A single isoleucine stands out on the first long helix of the ATP synthase gamma chain, offering a nonpolar foothold among polar and positively charged neighbors. This chain is our target, and the binder is a helical miniprotein of 91 residues. All structures and binding effects here are model predictions, so experiments might show something different.

Target sequence: MANTREIRNRIRSVKNIQQITRAMQMVAASKLKRAQEMVAAAGPYAEKLRLLMGEVSRSTSGISHPLLVQRPVERVCVVVMTSDKGLCGAYNANIISRAMNLIRSMKPESVRLVLIGKKANDFFKKRPYEILKYWSFPSREVELAFVAEINRFLAEGYEKADFDKVVLFYTKFKSAMVTTPREVQLLPLESEEADKQAGVSALYIFEPTAEELMQKLLPKYLQNQIYLAFVEAAASEHGSRMVSMKNATDNADEMIRTLTLNYNKVRQASITREILEVVSGADATKKK

Starting binder: DEELEEFFGDPGADFFEAFAAVLLGFAENYEANGEADPADVVQSLLSPEELAELRENFSEEDVDELLAFDDPDFTEEQREQLEALKELIAQ

That isoleucine is I20, and the binder's F19, L23, F74 and L82 gather around it. Farther out, the binder's E31, D62 and E65 form salt bridges with the target's R12, K85 and K31, while its first helix rests on a separate patch around the target's I96 and F123. Each mutant is built on the best design so far, the current lead, and compared with it.

We begin with E65L, whose predicted effect on binding is unfavorable. E65, in the binder's fifth helix, pairs with the target's K31, and leucine has no charge to offer that lysine. The mutant cannot be placed confidently on the target. Since only one residue changes, the lost salt bridge is a reasonable suspect.

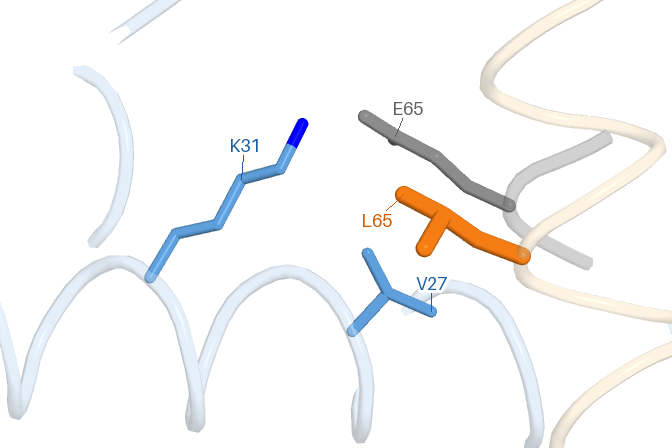
E65L beside the target's V27 and K31, with the old side chain gray, the new one orange and target residues blue. In every panel, a dashed line is a polar contact in that particular model; the description keeps to bonds found in a majority of the models.

Per the model, L4Q with D71W probably lowers affinity. L4, in the first helix, lies against the target's I96, S97 and F123, while loop residue D71 only grazes the target's Q19 and A23. No reliable pose emerges. A polar glutamine may suit that largely nonpolar patch poorly, but the bulky tryptophan could also be responsible.

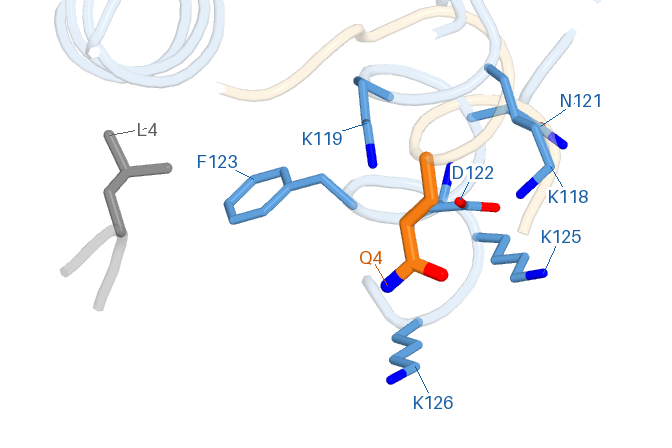
L4Q near the target's K119, D122 and F123, with the mutant overlaid on the earlier pose.

When F7Y with E65W is set against the current lead, its predicted binding is inferior. F7, also in the first helix, rests on the target's D122 and F123, and the mutant's placement is uncertain. Tryptophan, like leucine before it, cannot form a salt bridge with the target's K31, which suggests that position 65 prefers an acid, although F7Y is not cleared here.

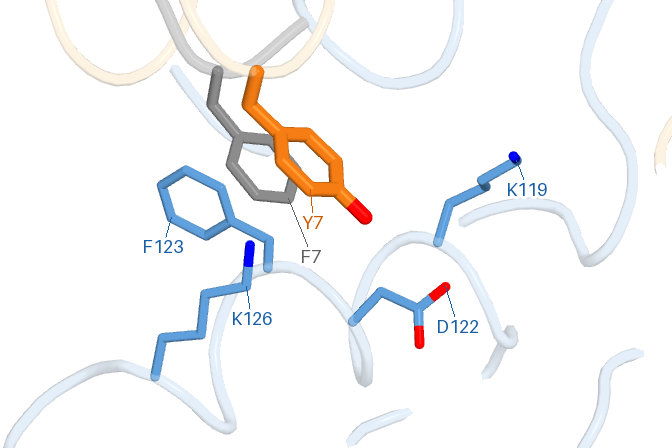
F7Y beside the target's K119, D122, F123 and K126.

For the binder carrying E56W and F69I, modelled association is on par with the current lead. In the fourth helix, E56 has a salt bridge to the target's K118 but sits near the like-charged D122; tryptophan instead lies on the target's K85 and hydrogen-bonds to the backbone of D84. In the loop, isoleucine gives up F69's hold on the target's A23, M26 and V27. The pose shifts, with gains and losses elsewhere that may cancel. The starting design remains the current lead.

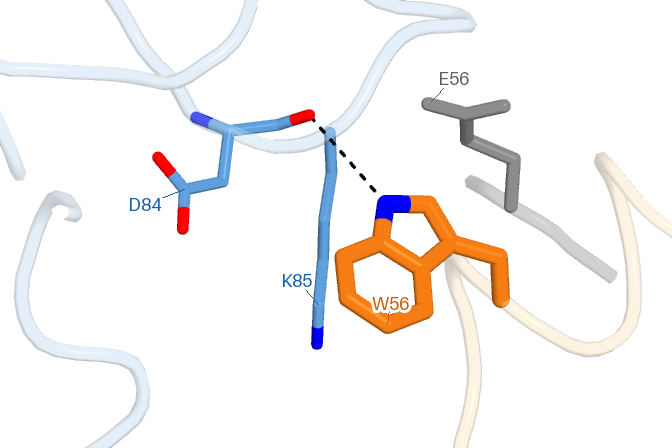
E56W beside the target's D84 and K85, with the old binder overlaid on the new pose.

The binder bearing F8Y and Q78T is predicted to outperform the current lead. Y8, in the first helix, retains the target's A93 but lets go of N92 and I96. In the sixth helix, T78 keeps glutamine's hydrogen bond to the target's N16, adds one to Q19 and reaches I20. Threonine's hydroxyl and methyl seem well matched to this border between polar and nonpolar surface. Nearby, the binder's D73 and E77 gain salt bridges to the target's R22 and R12. The mutations cannot be credited separately, and both carry forward.

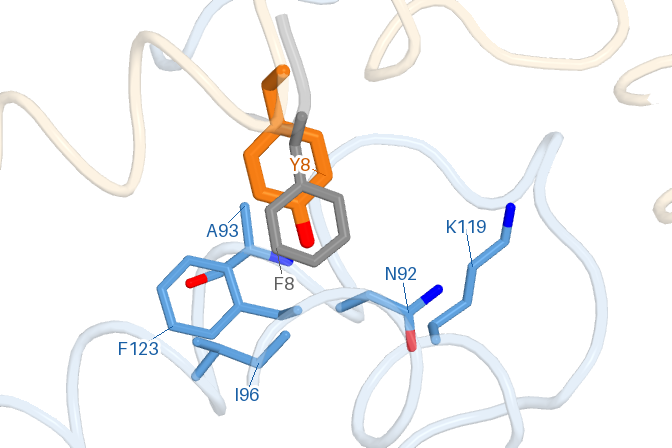
F8Y near the target's N92, A93, I96 and F123.

Next come Y8W, E56Y and N57L, and the computed call is strongly unfavorable. Y8 touches the target's A93, E56 pairs with its K118, and N57, in the fourth helix, hydrogen-bonds to its K119 and G86 backbone. The mutant has no dependable pose. Position 56 has already tolerated an aromatic ring, so suspicion leans toward crowding at 8 or the lost amide at 57.

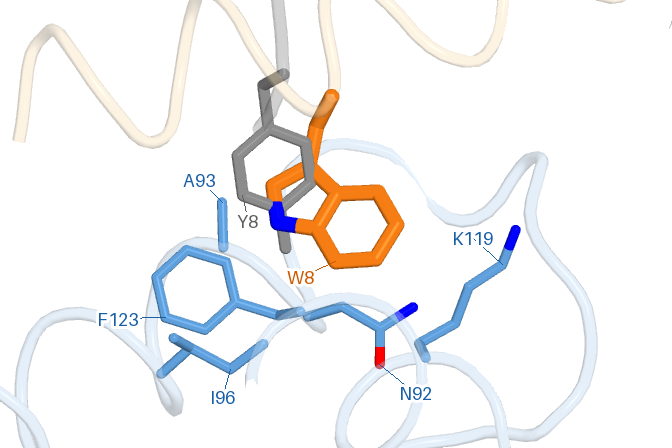
Y8W near the target's N92, A93, I96 and F123.

According to the model, F16Y with F19M probably leaves affinity about where it is. Both sit in the second helix. The ring at 16 moves from the target's M245 and A248 to I17, while methionine at 19 only brushes I17 and I20, where phenylalanine lay against I20. This looks like an exchange of nonpolar contacts without net gain, and neither mutation is kept.

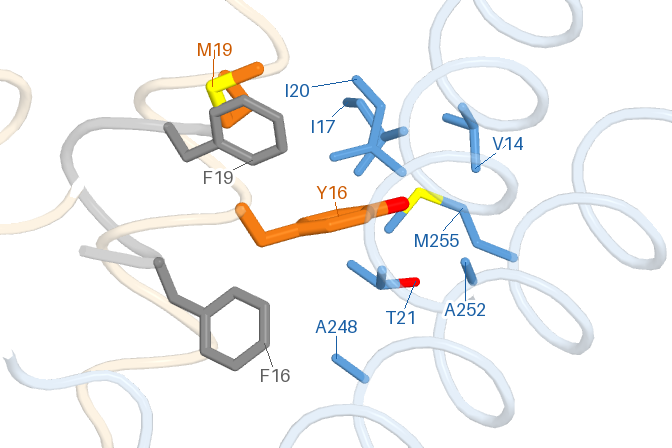
F16Y and F19M among the target's I17, I20, T21 and A248.

Measured against the current lead in the model, the E17W, E77Q and T78L mutant binds far less well. E17, in the second helix, has no lasting target contact. In the sixth, E77Q removes the charge that pairs with the target's R12, and T78L removes the hydroxyl suited to its N16 and Q19. Those polar losses are plausible causes, but without a trustworthy pose the blame stays shared.

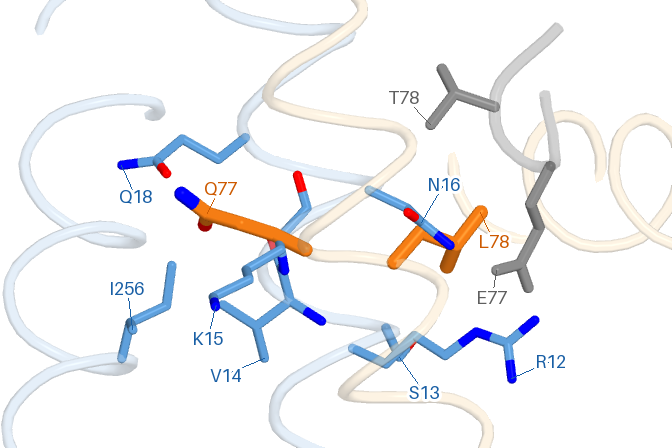
E77Q and T78L near the target's R12, K15 and N16, with the mutant overlaid on the earlier pose.

With F19L alone, predicted association is favored over the current lead. The side chain switches from the target's I20 to I17, while the binder's L23 loses I17 and its D73 loses a backbone hydrogen bond to the target's Q19. A compact, branched leucine may fit here better than a ring or a flexible methionine, though the contacts alone do not explain the gain. L19 is kept.

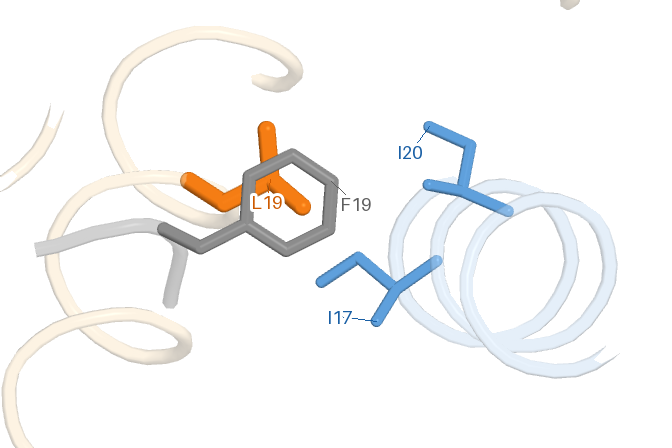
F19L beside the target's I17 and I20.

The binder bearing P11E is expected to perform like the current lead. This loop proline barely reaches the target's L87, whereas glutamate forms a salt bridge with K119. An exposed ion pair competes with water, which may be why it adds little. The current lead stands.

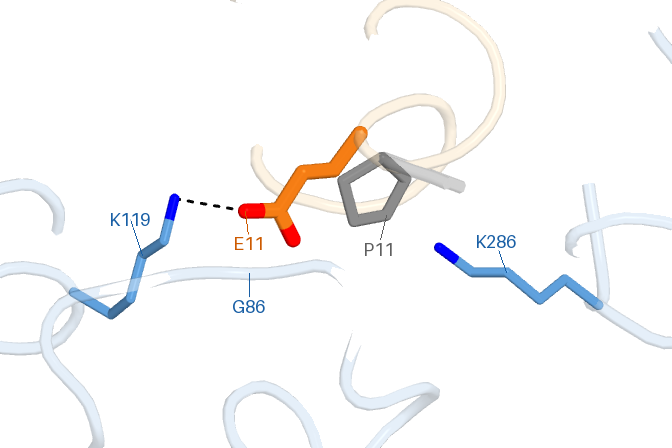
P11E near the target's G86 and K119.

For A27L with F74M, the predicted effect on binding is favorable. Alanine at 27, in the second helix, hardly reaches the target's R12, but leucine lies against R12 and S13; an arginine's hydrocarbon stem can serve as packing surface. In the loop, M74 sits more loosely on the target's Q19 and A23 than phenylalanine did, while the binder's T75 gains contact with Q19. The added packing may outweigh the loosening, and both mutations carry forward.

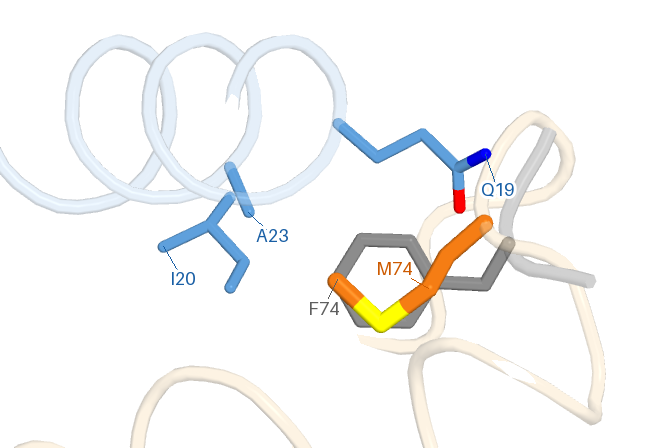
F74M beside the target's Q19, I20 and A23.

By the model's estimate, L23I with Q81I probably boosts affinity. I23, in the second helix, keeps the target's N16 and I17 and adds S13. In the sixth helix, I81 trades a hydrogen bond to the target's N16 for packing against it. Closer coverage around that asparagine could explain the gain, and both isoleucines join the current lead.

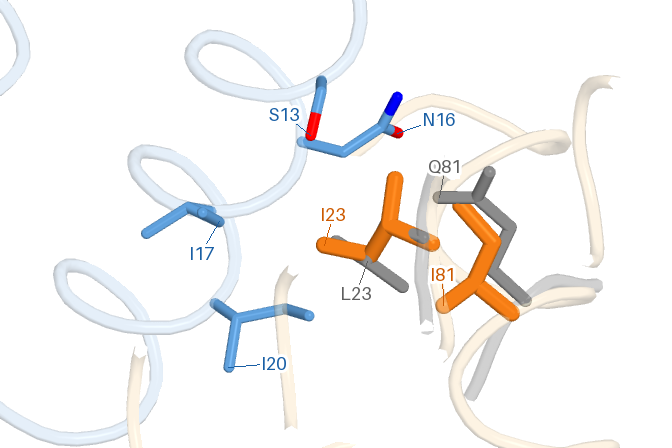
L23I and Q81I around the target's S13, N16, I17 and I20.

Compared with the current lead, I23L with E61F is predicted to bind far worse. Leucine at 23 touches the same target residues as isoleucine, namely S13, N16 and I17. In the fifth helix, F61 lies on the target's M24 but abandons glutamate's salt bridge to R140, and the binder's E56 loses its bridges to the target's K118 and K119. The lost charge pairing is the likelier cause, though E61F is not tested alone.

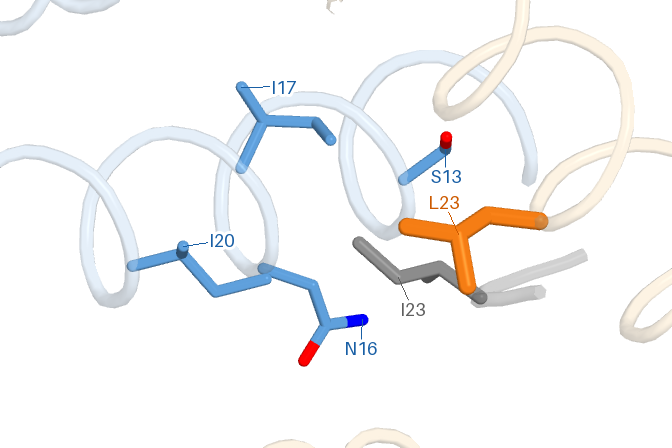
I23L beside the target's S13, N16, I17 and I20.

For the binder carrying P11E, A20M and Y30K, computed association is favored over the current lead. E11 again pairs with the target's K119. In the second helix, M20 settles on the target's S13, which alanine only skimmed, while K30 brings a like charge near the target's R12. P11E was neutral earlier and repulsion should not help, so the methionine's reach is the most plausible contributor. All three are kept.

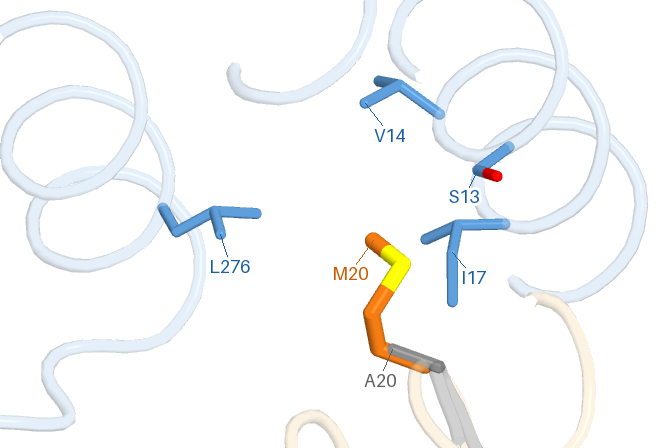
A20M near the target's S13, V14 and I17.

The binder bearing L24M and D71N is predicted to match the current lead. Either side chain at 24, in the second helix, only grazes the target's S13. Loop residue N71 gives up aspartate's salt bridge to the target's R22 and rests on M26 instead. That bridge seems replaceable, and neither mutation is adopted.

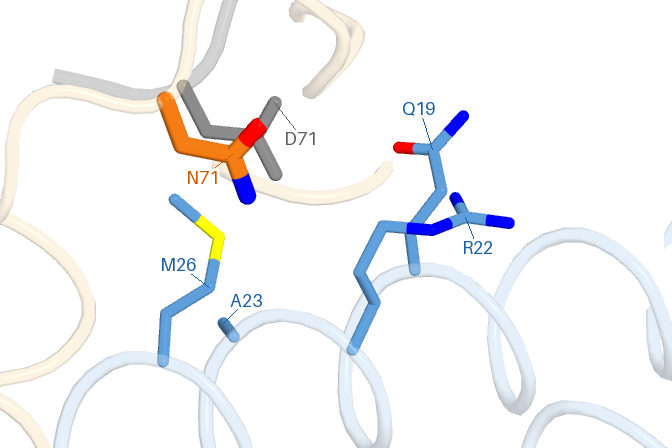
D71N near the target's Q19, R22, A23 and M26.

Taken together, E50Q, A84F and I89T receive a favorable prediction for binding. Position 50 lies in the fourth helix and the others in the sixth, and none steadily touches the target before or after. Elsewhere, the binder's F16 moves from the target's M245 to I17, its E56 gains contacts with the target's K85 and G86, and the like-charge encounters of K30 and E56 disappear. The effect is presumably indirect, and the contacts do not reveal how it arises. This mutant becomes the current lead.

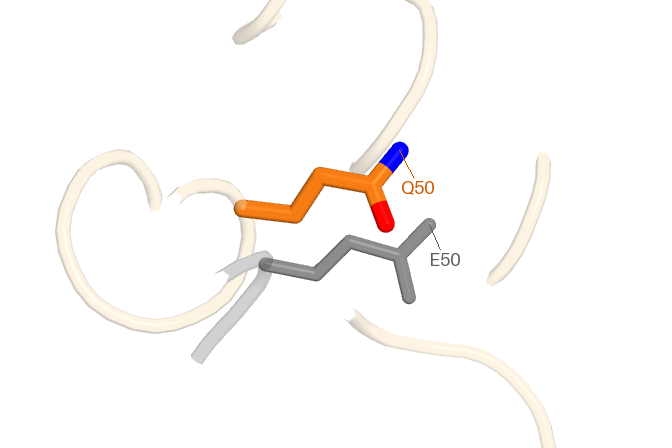
E50Q, with no target residue close enough to be drawn.

In the model, F7Y with D73E probably does not alter affinity. F7 by now has no stable contact, and tyrosine reaches the target's F123. In the loop, glutamate at 73 preserves aspartate's salt bridge to the target's R22. Both changes are conservative, which fits the outcome, and neither is kept.

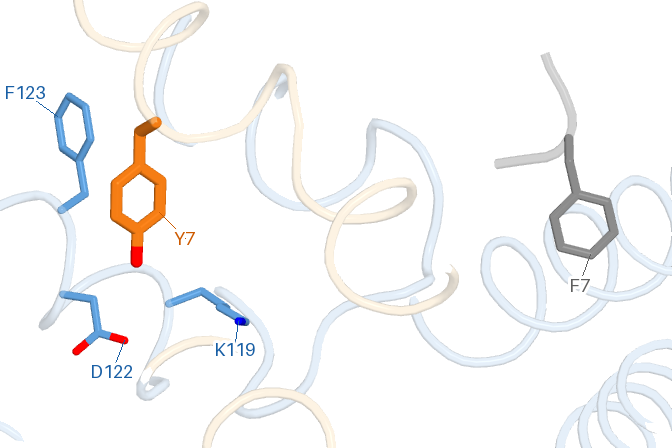
F7Y near the target's K119, D122 and F123, with the old binder overlaid on the new pose.

The best design overall is the one that gains E50Q, A84F and I89T, and it also carries F8Y, P11E, F19L, A20M, L23I, A27L, Y30K, F74M, Q78T and Q81I. Its modelled interface is confident, and its predicted binding is far better than the starting design's.

Final binder: DEELEEFYGDEGADFFEALMAVILGFLENKEANGEADPADVVQSLLSPEQLAELRENFSEEDVDELLAFDDPDMTEETREILEFLKELTAQ

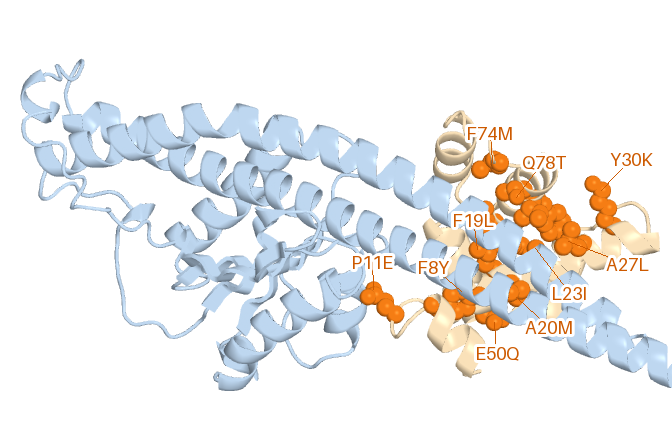
The final complex, with the target pale blue, the binder pale orange and side chains that differ from the start shown as orange spheres.

The predictions favor a binder that covers the target's first helix with nonpolar side chains. Binder positions 19, 20, 23, 27 and 81 suit medium-sized leucine, methionine or isoleucine against the target's R12, S13, N16 and I17, with leucine at 19 supported by a single mutation. The binder's F15, F16, F58, L66 and L82 extend this cover over the target's I17, I20, M24 and L87. At 78, the favored residue is a small threonine that can hydrogen-bond to the target's N16 and Q19 while touching I20.

Around that center, the predictions favor acids facing the target's positive charges, especially E65 with K31 and, less cleanly isolated, E61 with R140 and E77 with R12. Avoid replacing those acids with uncharged residues, and be wary of leucine at 57 or 78, each of which appears in a mutant predicted to bind much more weakly. Extra salt bridges at the fringe and extra aromatic bulk bring no dependable predicted gain.